# A minibinder interface with a DUF4180 protein

The target is a DUF4180 domain-containing protein from Bacillota.

Target sequence: MDYQIISSNDKKYLEIISSTTPMRSESDALELVSLCGENDTDLVMIHYAALSEDFFELKTKVAGDILQKLMNYRIKAVAVIPDEIIQKGRFRELALEMNKGPHFRMVASREEAEAWLLQ

Starting binder sequence: SPEARAVKREGAEYLREAIAELEAGGVTREELREMKEEMLGFLDELDAIEPPPETDQPLKFLQGMLERLDPEDVDDDAELLLFAAYMMLNEFTQ

Structure prediction before any mutation:
Amino acid sequence: MDYQIISSNDKKYLEIISSTTPMRSESDALELVSLCGENDTDLVMIHYAALSEDFFELKTKVAGDILQKLMNYRIKAVAVIPDEIIQKGRFRELALEMNKGPHFRMVASREEAEAWLLQ
Amino acid sequence: SPEARAVKREGAEYLREAIAELEAGGVTREELREMKEEMLGFLDELDAIEPPPETDQPLKFLQGMLERLDPEDVDDDAELLLFAAYMMLNEFTQ
């Protein structure tokens, strides 16, 4: 995972920029949890380039496996996803439901993502 | 709790059957509504016996998601219910 540590407003978060092996499994989510522990944060921003294409197809279970692990480890995460991807098919309904909760959000703007993550 | 484990075991058996039907396709709107109601029933029963600890965030997410899922939103979307059923099955069999 290609990541940075961002410090803002007396908080820090991991920003996951990209990966040559995009996230596709609960194992990748556990790697992210380990990085959070190593850097003393539970806040994560994940960019679209870091997520596999399978994440956006509900039938693959990739999104469910990843999100379930992040929730179980109490990671607060936000994904920066192009709006046309968020609005595509049945993934749109998942995104709407996730955005109602306190643990994960999908948004098209990095600024909006950071503001939500640090609030 | 032996009671909570029994509910999870029974729920897991139901979820495996529901998942198989959802994956096969052709599930009607009435069947989707019944599946949602059955899934909520297991979550409600589990909560009444032994409320999940605060560390069990996926079950709280699932309950909220299923409660807000409205079949009249015109999409009889088996994919979203399948997503919920897989996550719920994973929670019940951990």

All structures here are predicted, and every verdict on binding is computed from them rather than measured.

## The binder's loop and charged edge

The first step makes the substitution P53R in a binder loop, where the proline has no lasting contact with the target. Should the binder carry P53R, its predicted affinity will hold steady. The arginine finds no partner either, which probably explains the indifference. The starting design remains the parent sequence, the best so far, on which each step builds.

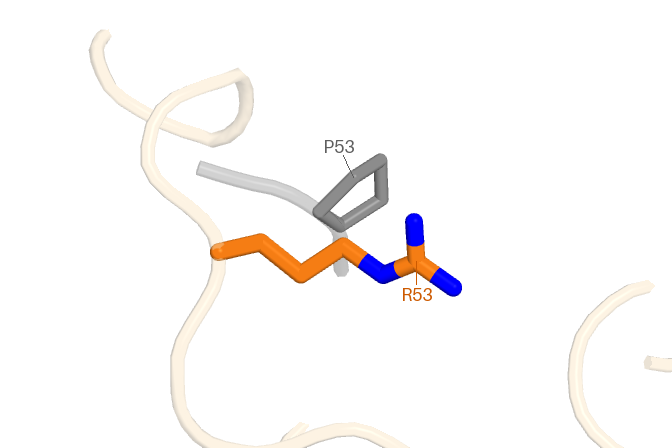
P53R is shown with the old side chain gray and the new one orange; target residues, blue in close-ups, are too distant to be drawn here. The close-ups each come from a single predicted structure, whose polar contacts are dashed; the text counts only contacts that most of the models share.

The next step pairs R68K in helix 3 with D75E in helix 4. Binder R68 forms a salt bridge with target E97 and lies against the like-charged target K100, while binder D75 only grazes target R90. The pair appears detrimental to predicted binding and is discarded. Binder K68 still touches E97 but loses the bridge, and E75 has no regular partner. Repulsion from K100 without a compensating bridge is a plausible cause, though neither substitution is tested alone.

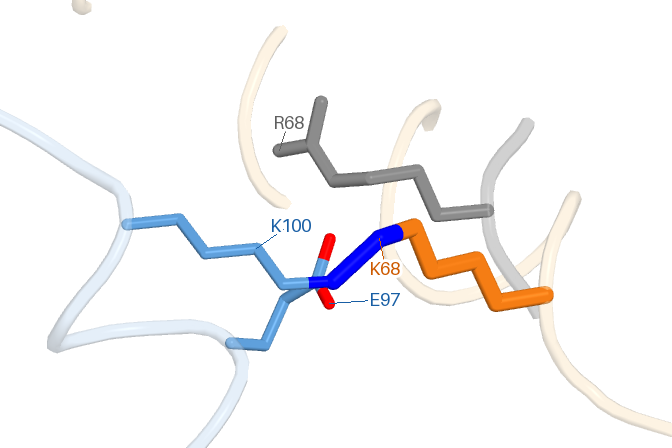
R68K is shown with target E97 and K100.

## Binder helix 5 and its neighbours

Consider E79V with Y86D, both in helix 5, where E79 rests against target K59 and R90, and Y86 against target K61. Relative to the parent sequence, modelled affinity is neither raised nor lowered, so neither is kept. Binder V79 touches target L58 and R90. Binder D86 forms a salt bridge with K61 but also sits near target D65, so attraction and repulsion may cancel.

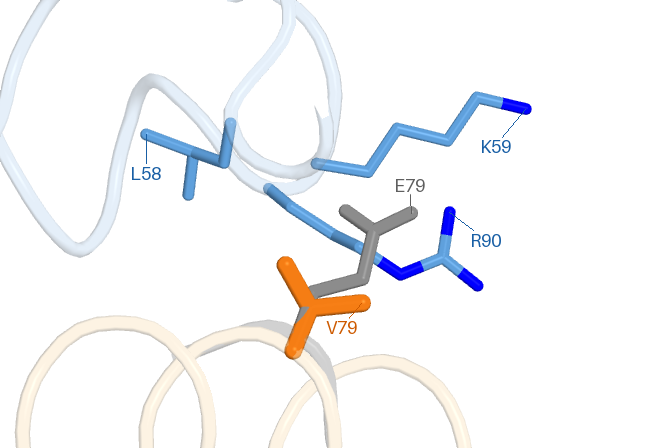
E79V is shown with target L58, K59 and R90.

E79T now accompanies F83W. Binder E79 lies by target K59 and R90, and F83 nestles among target L58, A63, G64 and L94. Given these substitutions, predicted binding drops sharply. The binder can no longer be placed reliably, so there are no new contacts to read. The larger tryptophan ring may overfill this nonpolar site, but this step cannot separate its effect from the threonine's.

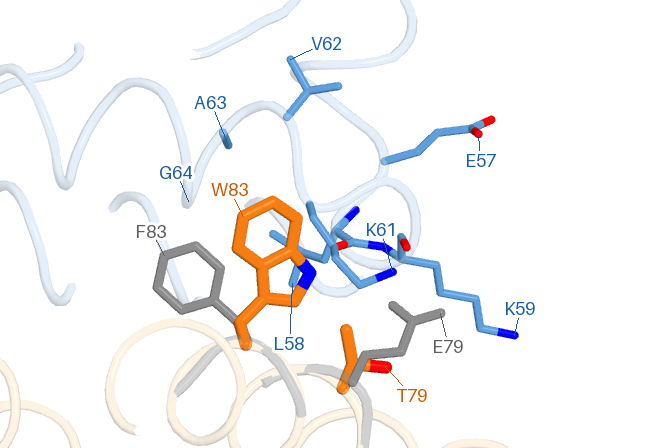
F83W and E79T are laid onto the parent's pose, near target residues including L58, K59, A63 and G64.

E54R changes a loop residue with no stable target contact, and E91F replaces a helix 5 glutamate that hydrogen bonds to target Q68 and N72. Should the binder carry both, its affinity is expected to fall. Binder R54 stays unengaged, and F91 merely brushes Q68. Binder P58 also loses touch with Q68 and N72, as does binder M87 with target G64. Phenylalanine's side chain cannot replace those hydrogen bonds, making E91F the likelier cause.

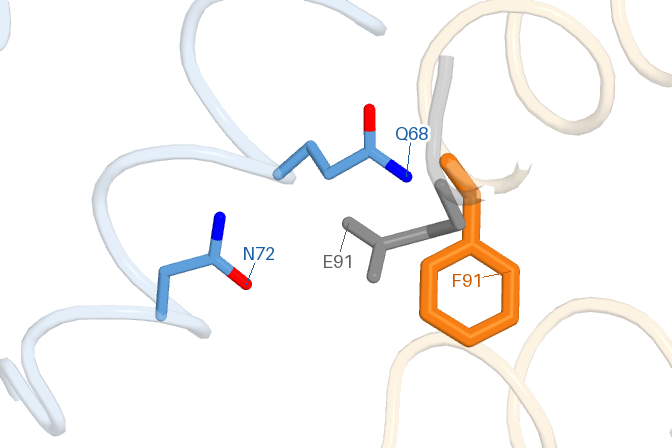
E91F is shown with target Q68 and N72.

M65K comes with Y86Q. Binder M65, in helix 3, lies against target E97 and shares a backbone hydrogen bond with it, while Y86 leans on target K61. The combination appears strongly detrimental to computed binding, and no trustworthy arrangement of the complex emerges. Both substitutions trade largely nonpolar bulk for polar groups, which may weaken packing, but the blame cannot be divided. The parent sequence stands.

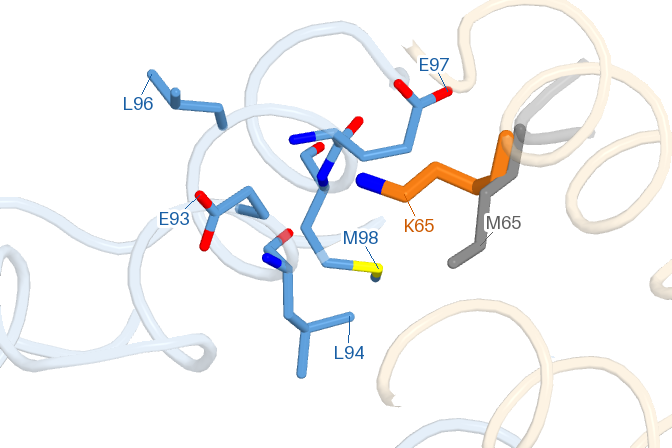
M65K is laid onto the parent's pose, with target E93, L94, L96, E97 and M98.

## From binder position 68 into helix 4

Consider R68D, which reverses the charge of the arginine that bridges to target E97 beside target K100. Predicted affinity is neither raised nor lowered, and the parent sequence keeps its arginine. Binder D68 swaps the relationships, bridging to K100 while facing the like charge of E97. With opposite charges side by side, the target seems to accept either sign provided a bridge forms, a condition the earlier lysine does not meet.

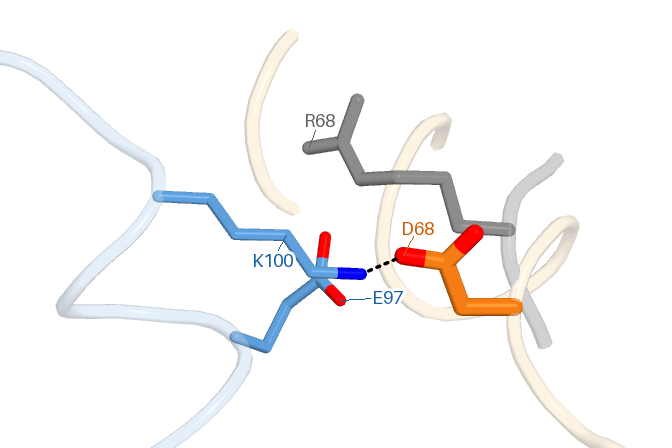
R68D is shown with target E97 and K100.

E72K reverses a charge in helix 4, at a glutamate with no persistent target contact. Modelled binding, given E72K, stays level, and the substitution is set aside. The lysine is equally unattached. Elsewhere, binder D76 gains a salt bridge to target R90 and binder M65 loses its backbone hydrogen bond. These shifts recur with unrelated substitutions, so they probably say little about position 72.

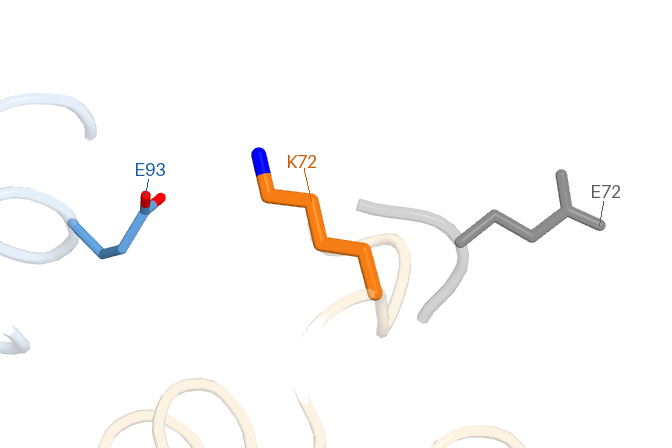
E72K is shown with target E93.

## Around target M71, L58 and R90

Q57Y in helix 3 is paired with M87Q in helix 5. Binder Q57 only skims target M71 and H103, whereas M87 presses against target G64, Q68 and M71, with a backbone hydrogen bond to Q68. Should the binder carry both, its computed affinity will fall. Binder Y57 reaches target M71, P102 and H103, but Q87 retains only G64, and binder E91 loses its bond to target N72. Losing the methionine's packing probably outweighs whatever the tyrosine adds.

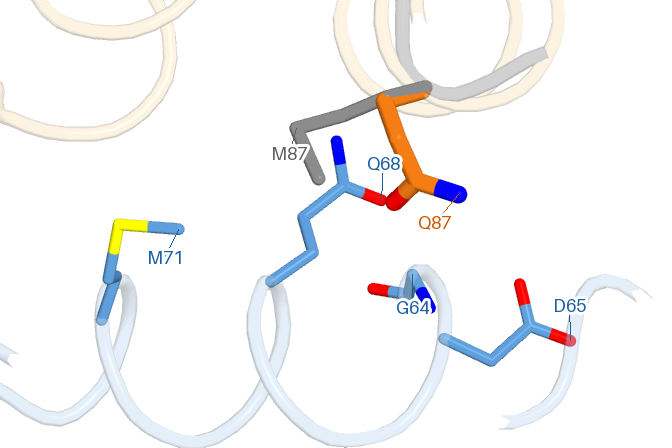
M87Q is shown with target G64, D65, Q68 and M71.

Q57L alone replaces that same glutamine, with its faint contact to target M71 and H103. It appears inconsequential for predicted binding and is not retained. The leucine settles against target M71, R74 and H103, which suggests that extra packing at this spot need not bring a benefit.

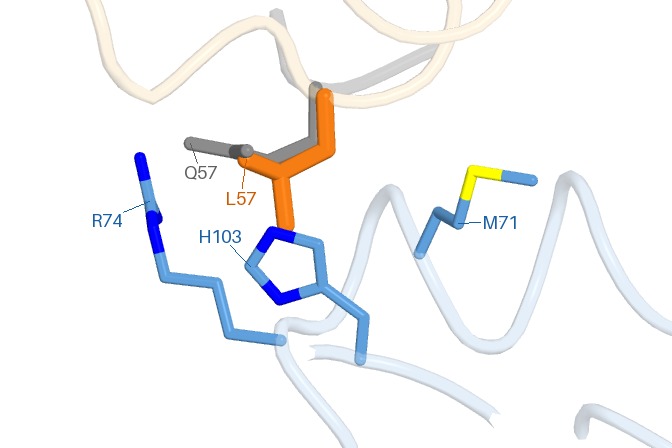
Q57L is shown with target M71, R74 and H103.

Consider F83W by itself, enlarging the ring that sits among target L58, A63, G64 and L94. Relative to the parent sequence, expected affinity is lowered. The binder's placement is again uncertain, so crowding remains an inference. Tryptophan alone is enough to do harm, although the loss is smaller than when E79T accompanies it.

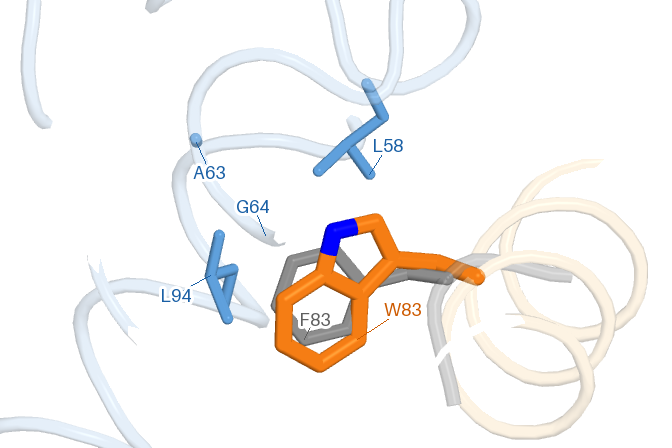
F83W is shown with target L58, A63, G64 and L94.

R68D returns alongside L80V. Binder R68 bridges to target E97, and L80, in helix 5, touches target L58 and E93. Given this pair, predicted binding stays level, leaving the parent sequence unchanged. Binder D68 again bridges to target K100, and the shorter V80 keeps E93 but lets go of L58. Binder E79 picks up contact with L58, perhaps covering the gap.

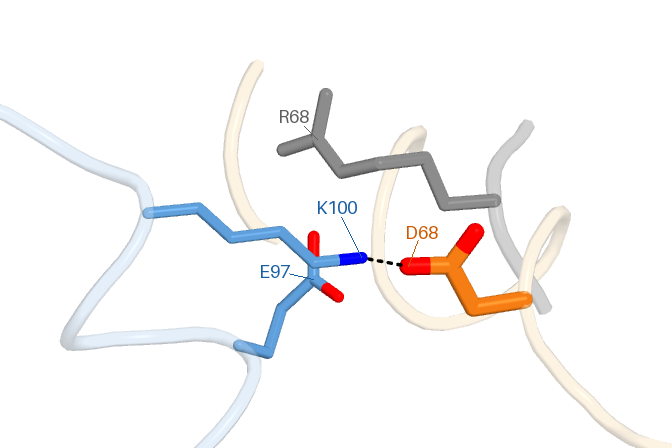
R68D is shown with target E97 and K100.

D77L replaces a binder loop aspartate that forms a salt bridge with target R90. Should the binder carry D77L, its modelled affinity will hold steady. The leucine makes no lasting contact, but binder D76 now touches R90, and binder E79 hydrogen bonds to the backbone of target K59. Neighbouring acidic residues may be able to stand in for one another here. The parent sequence keeps D77.

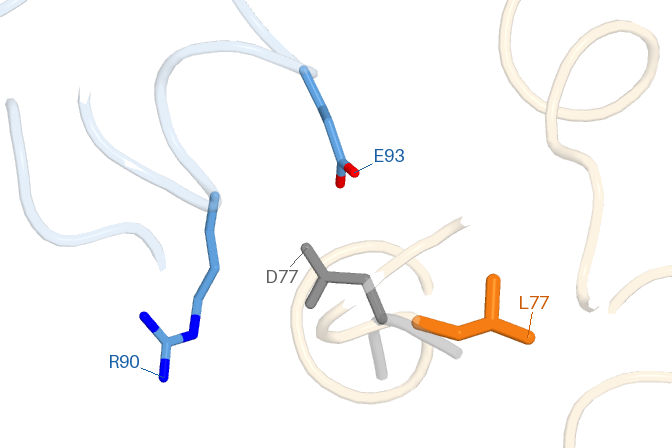
D77L is shown with target R90 and E93.

## Around target Q68 and N72

P58Q alters a helix 3 proline that fits against target Q68, M71 and N72. The substitution appears severely detrimental to predicted binding. No dependable model of the complex results, so the reason must be inferred: proline's compact ring may both fit this surface and restrain the backbone in a way that a flexible glutamine cannot.

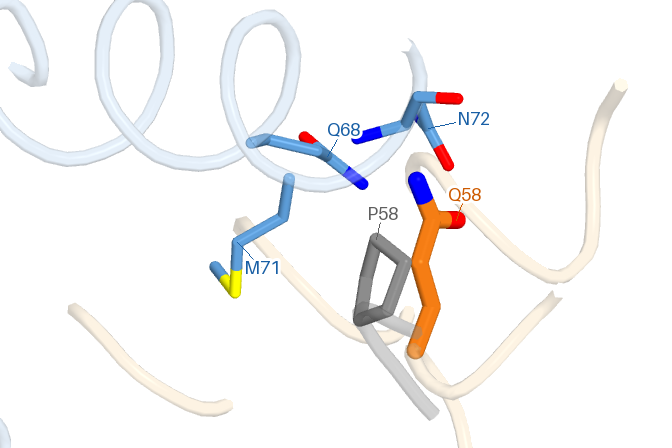
P58Q is laid onto the parent's pose, with target Q68, M71 and N72.

Consider E91R, at the binder glutamate that hydrogen bonds to target Q68 and N72. Computed affinity is lowered relative to the parent sequence. The arginine bonds to N72 and touches Q68, but no longer bonds to it. As in the variant with F91, binder P58 loses N72 and binder M87 loses target G64. Glutamate's hold on both amides may help seat the surrounding residues.

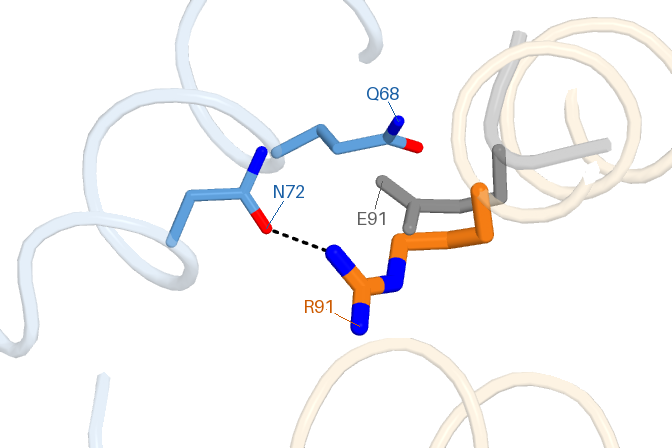
E91R is shown with target Q68 and N72.

P58G and E79W together replace the binder proline beside target Q68, M71 and N72 and the glutamate beside target K59 and R90. Given both, predicted binding drops steeply, and the binder has no reliable position. Glycine lacks proline's ring and rigidity, which fits the reading of P58Q, although the bulky tryptophan may contribute. The parent sequence is still the starting design.

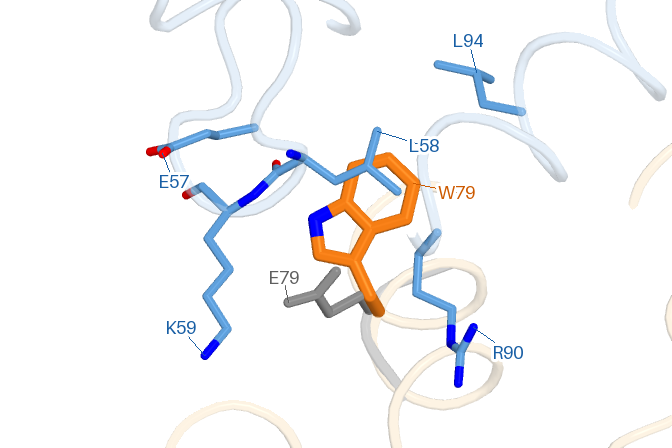
E79W is laid onto the parent's pose, with target E57, L58, K59, R90 and L94.

## The binder's loop and the target's lysines

E54P changes the loop before helix 3, where the glutamate has no regular target partner. Should the binder carry E54P, its predicted affinity will rise, and this variant becomes the parent sequence. The proline does not engage the target either. Binder Q57 gains contact with target R74 and binder D76 bridges to target R90, but both also happen with P53R, so contacts do not explain the gain. Proline may stiffen the loop in a useful shape.

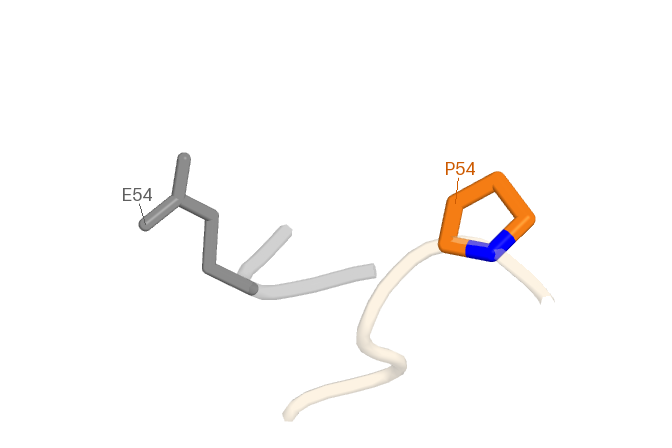
E54P is shown with the old binder laid onto the new pose and no target residue near enough to draw.

R68D and Y86D are made on the parent sequence carrying P54. Binder R68 bridges to target E97 beside target K100, and Y86 rests on target K61. The pair appears beneficial to modelled binding and is kept. Binder D68 bridges to K100, though still near E97, and D86 bridges to K61, this time without the close approach to target D65. Binder F61 gains contact with target L94, and binder M65 recovers the backbone hydrogen bond to E97 that is lost with E54P. Pairing with both lysines may settle the helices. Neither substitution earns the credit alone, since each appears earlier in variants that leave predicted binding level.

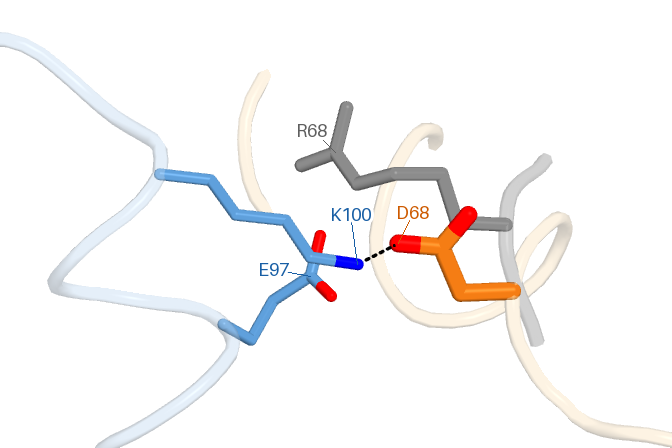
R68D is shown with target E97 and K100.

## The interface as a whole

The best design carries E54P, R68D and Y86D. It is predicted to bind far better than the starting design, and its interface is modelled with confidence.

Final binder sequence: SPEARAVKREGAEYLREAIAELEAGGVTREELREMKEEMLGFLDELDAIEPPPPTDQPLKFLQGMLEDLDPEDVDDDAELLLFAADMMLNEFTQ

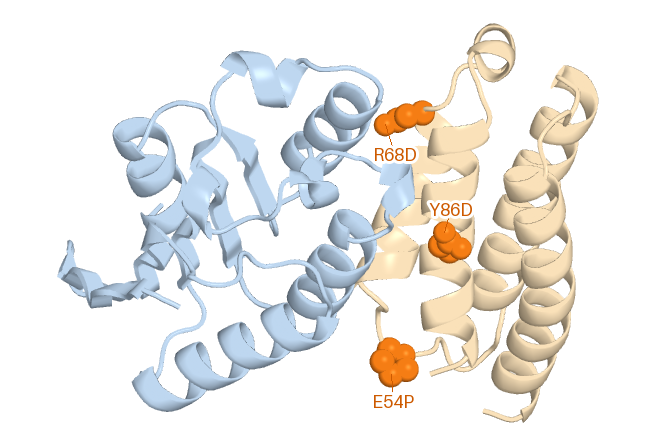
The whole final complex is shown with the target pale blue, the binder pale orange and the side chains that differ from the start as orange spheres.

The predictions favor a closely fitted nonpolar centre on binder helices 3 and 5. The clearest preferences are proline at 58, against target Q68, M71 and N72, and phenylalanine at 83, against target L58, G64 and L94. Binder M65 and M87 also seem worth keeping, though they are changed only in pairs, and binder F61 contributes packing but is never varied. Beside this centre, glutamate is favored at 91 for its hydrogen bonds to target Q68 and N72, with binder N90 also bonding to Q68.

Around the edge, the predictions favor aspartates at 68 and 86 together, facing target K100 and K61, along with proline at loop position 54. Acidic binder residues meet target R90, though D77 is dispensable, and binder positions 53, 57, 72, 79 and 80 tolerate at least some change. The changes to avoid are tryptophan at 83, loss of the proline at 58, and phenylalanine or arginine at 91, and more tentatively polar replacements for M65 and M87 or a residue at 68 that forms no salt bridge.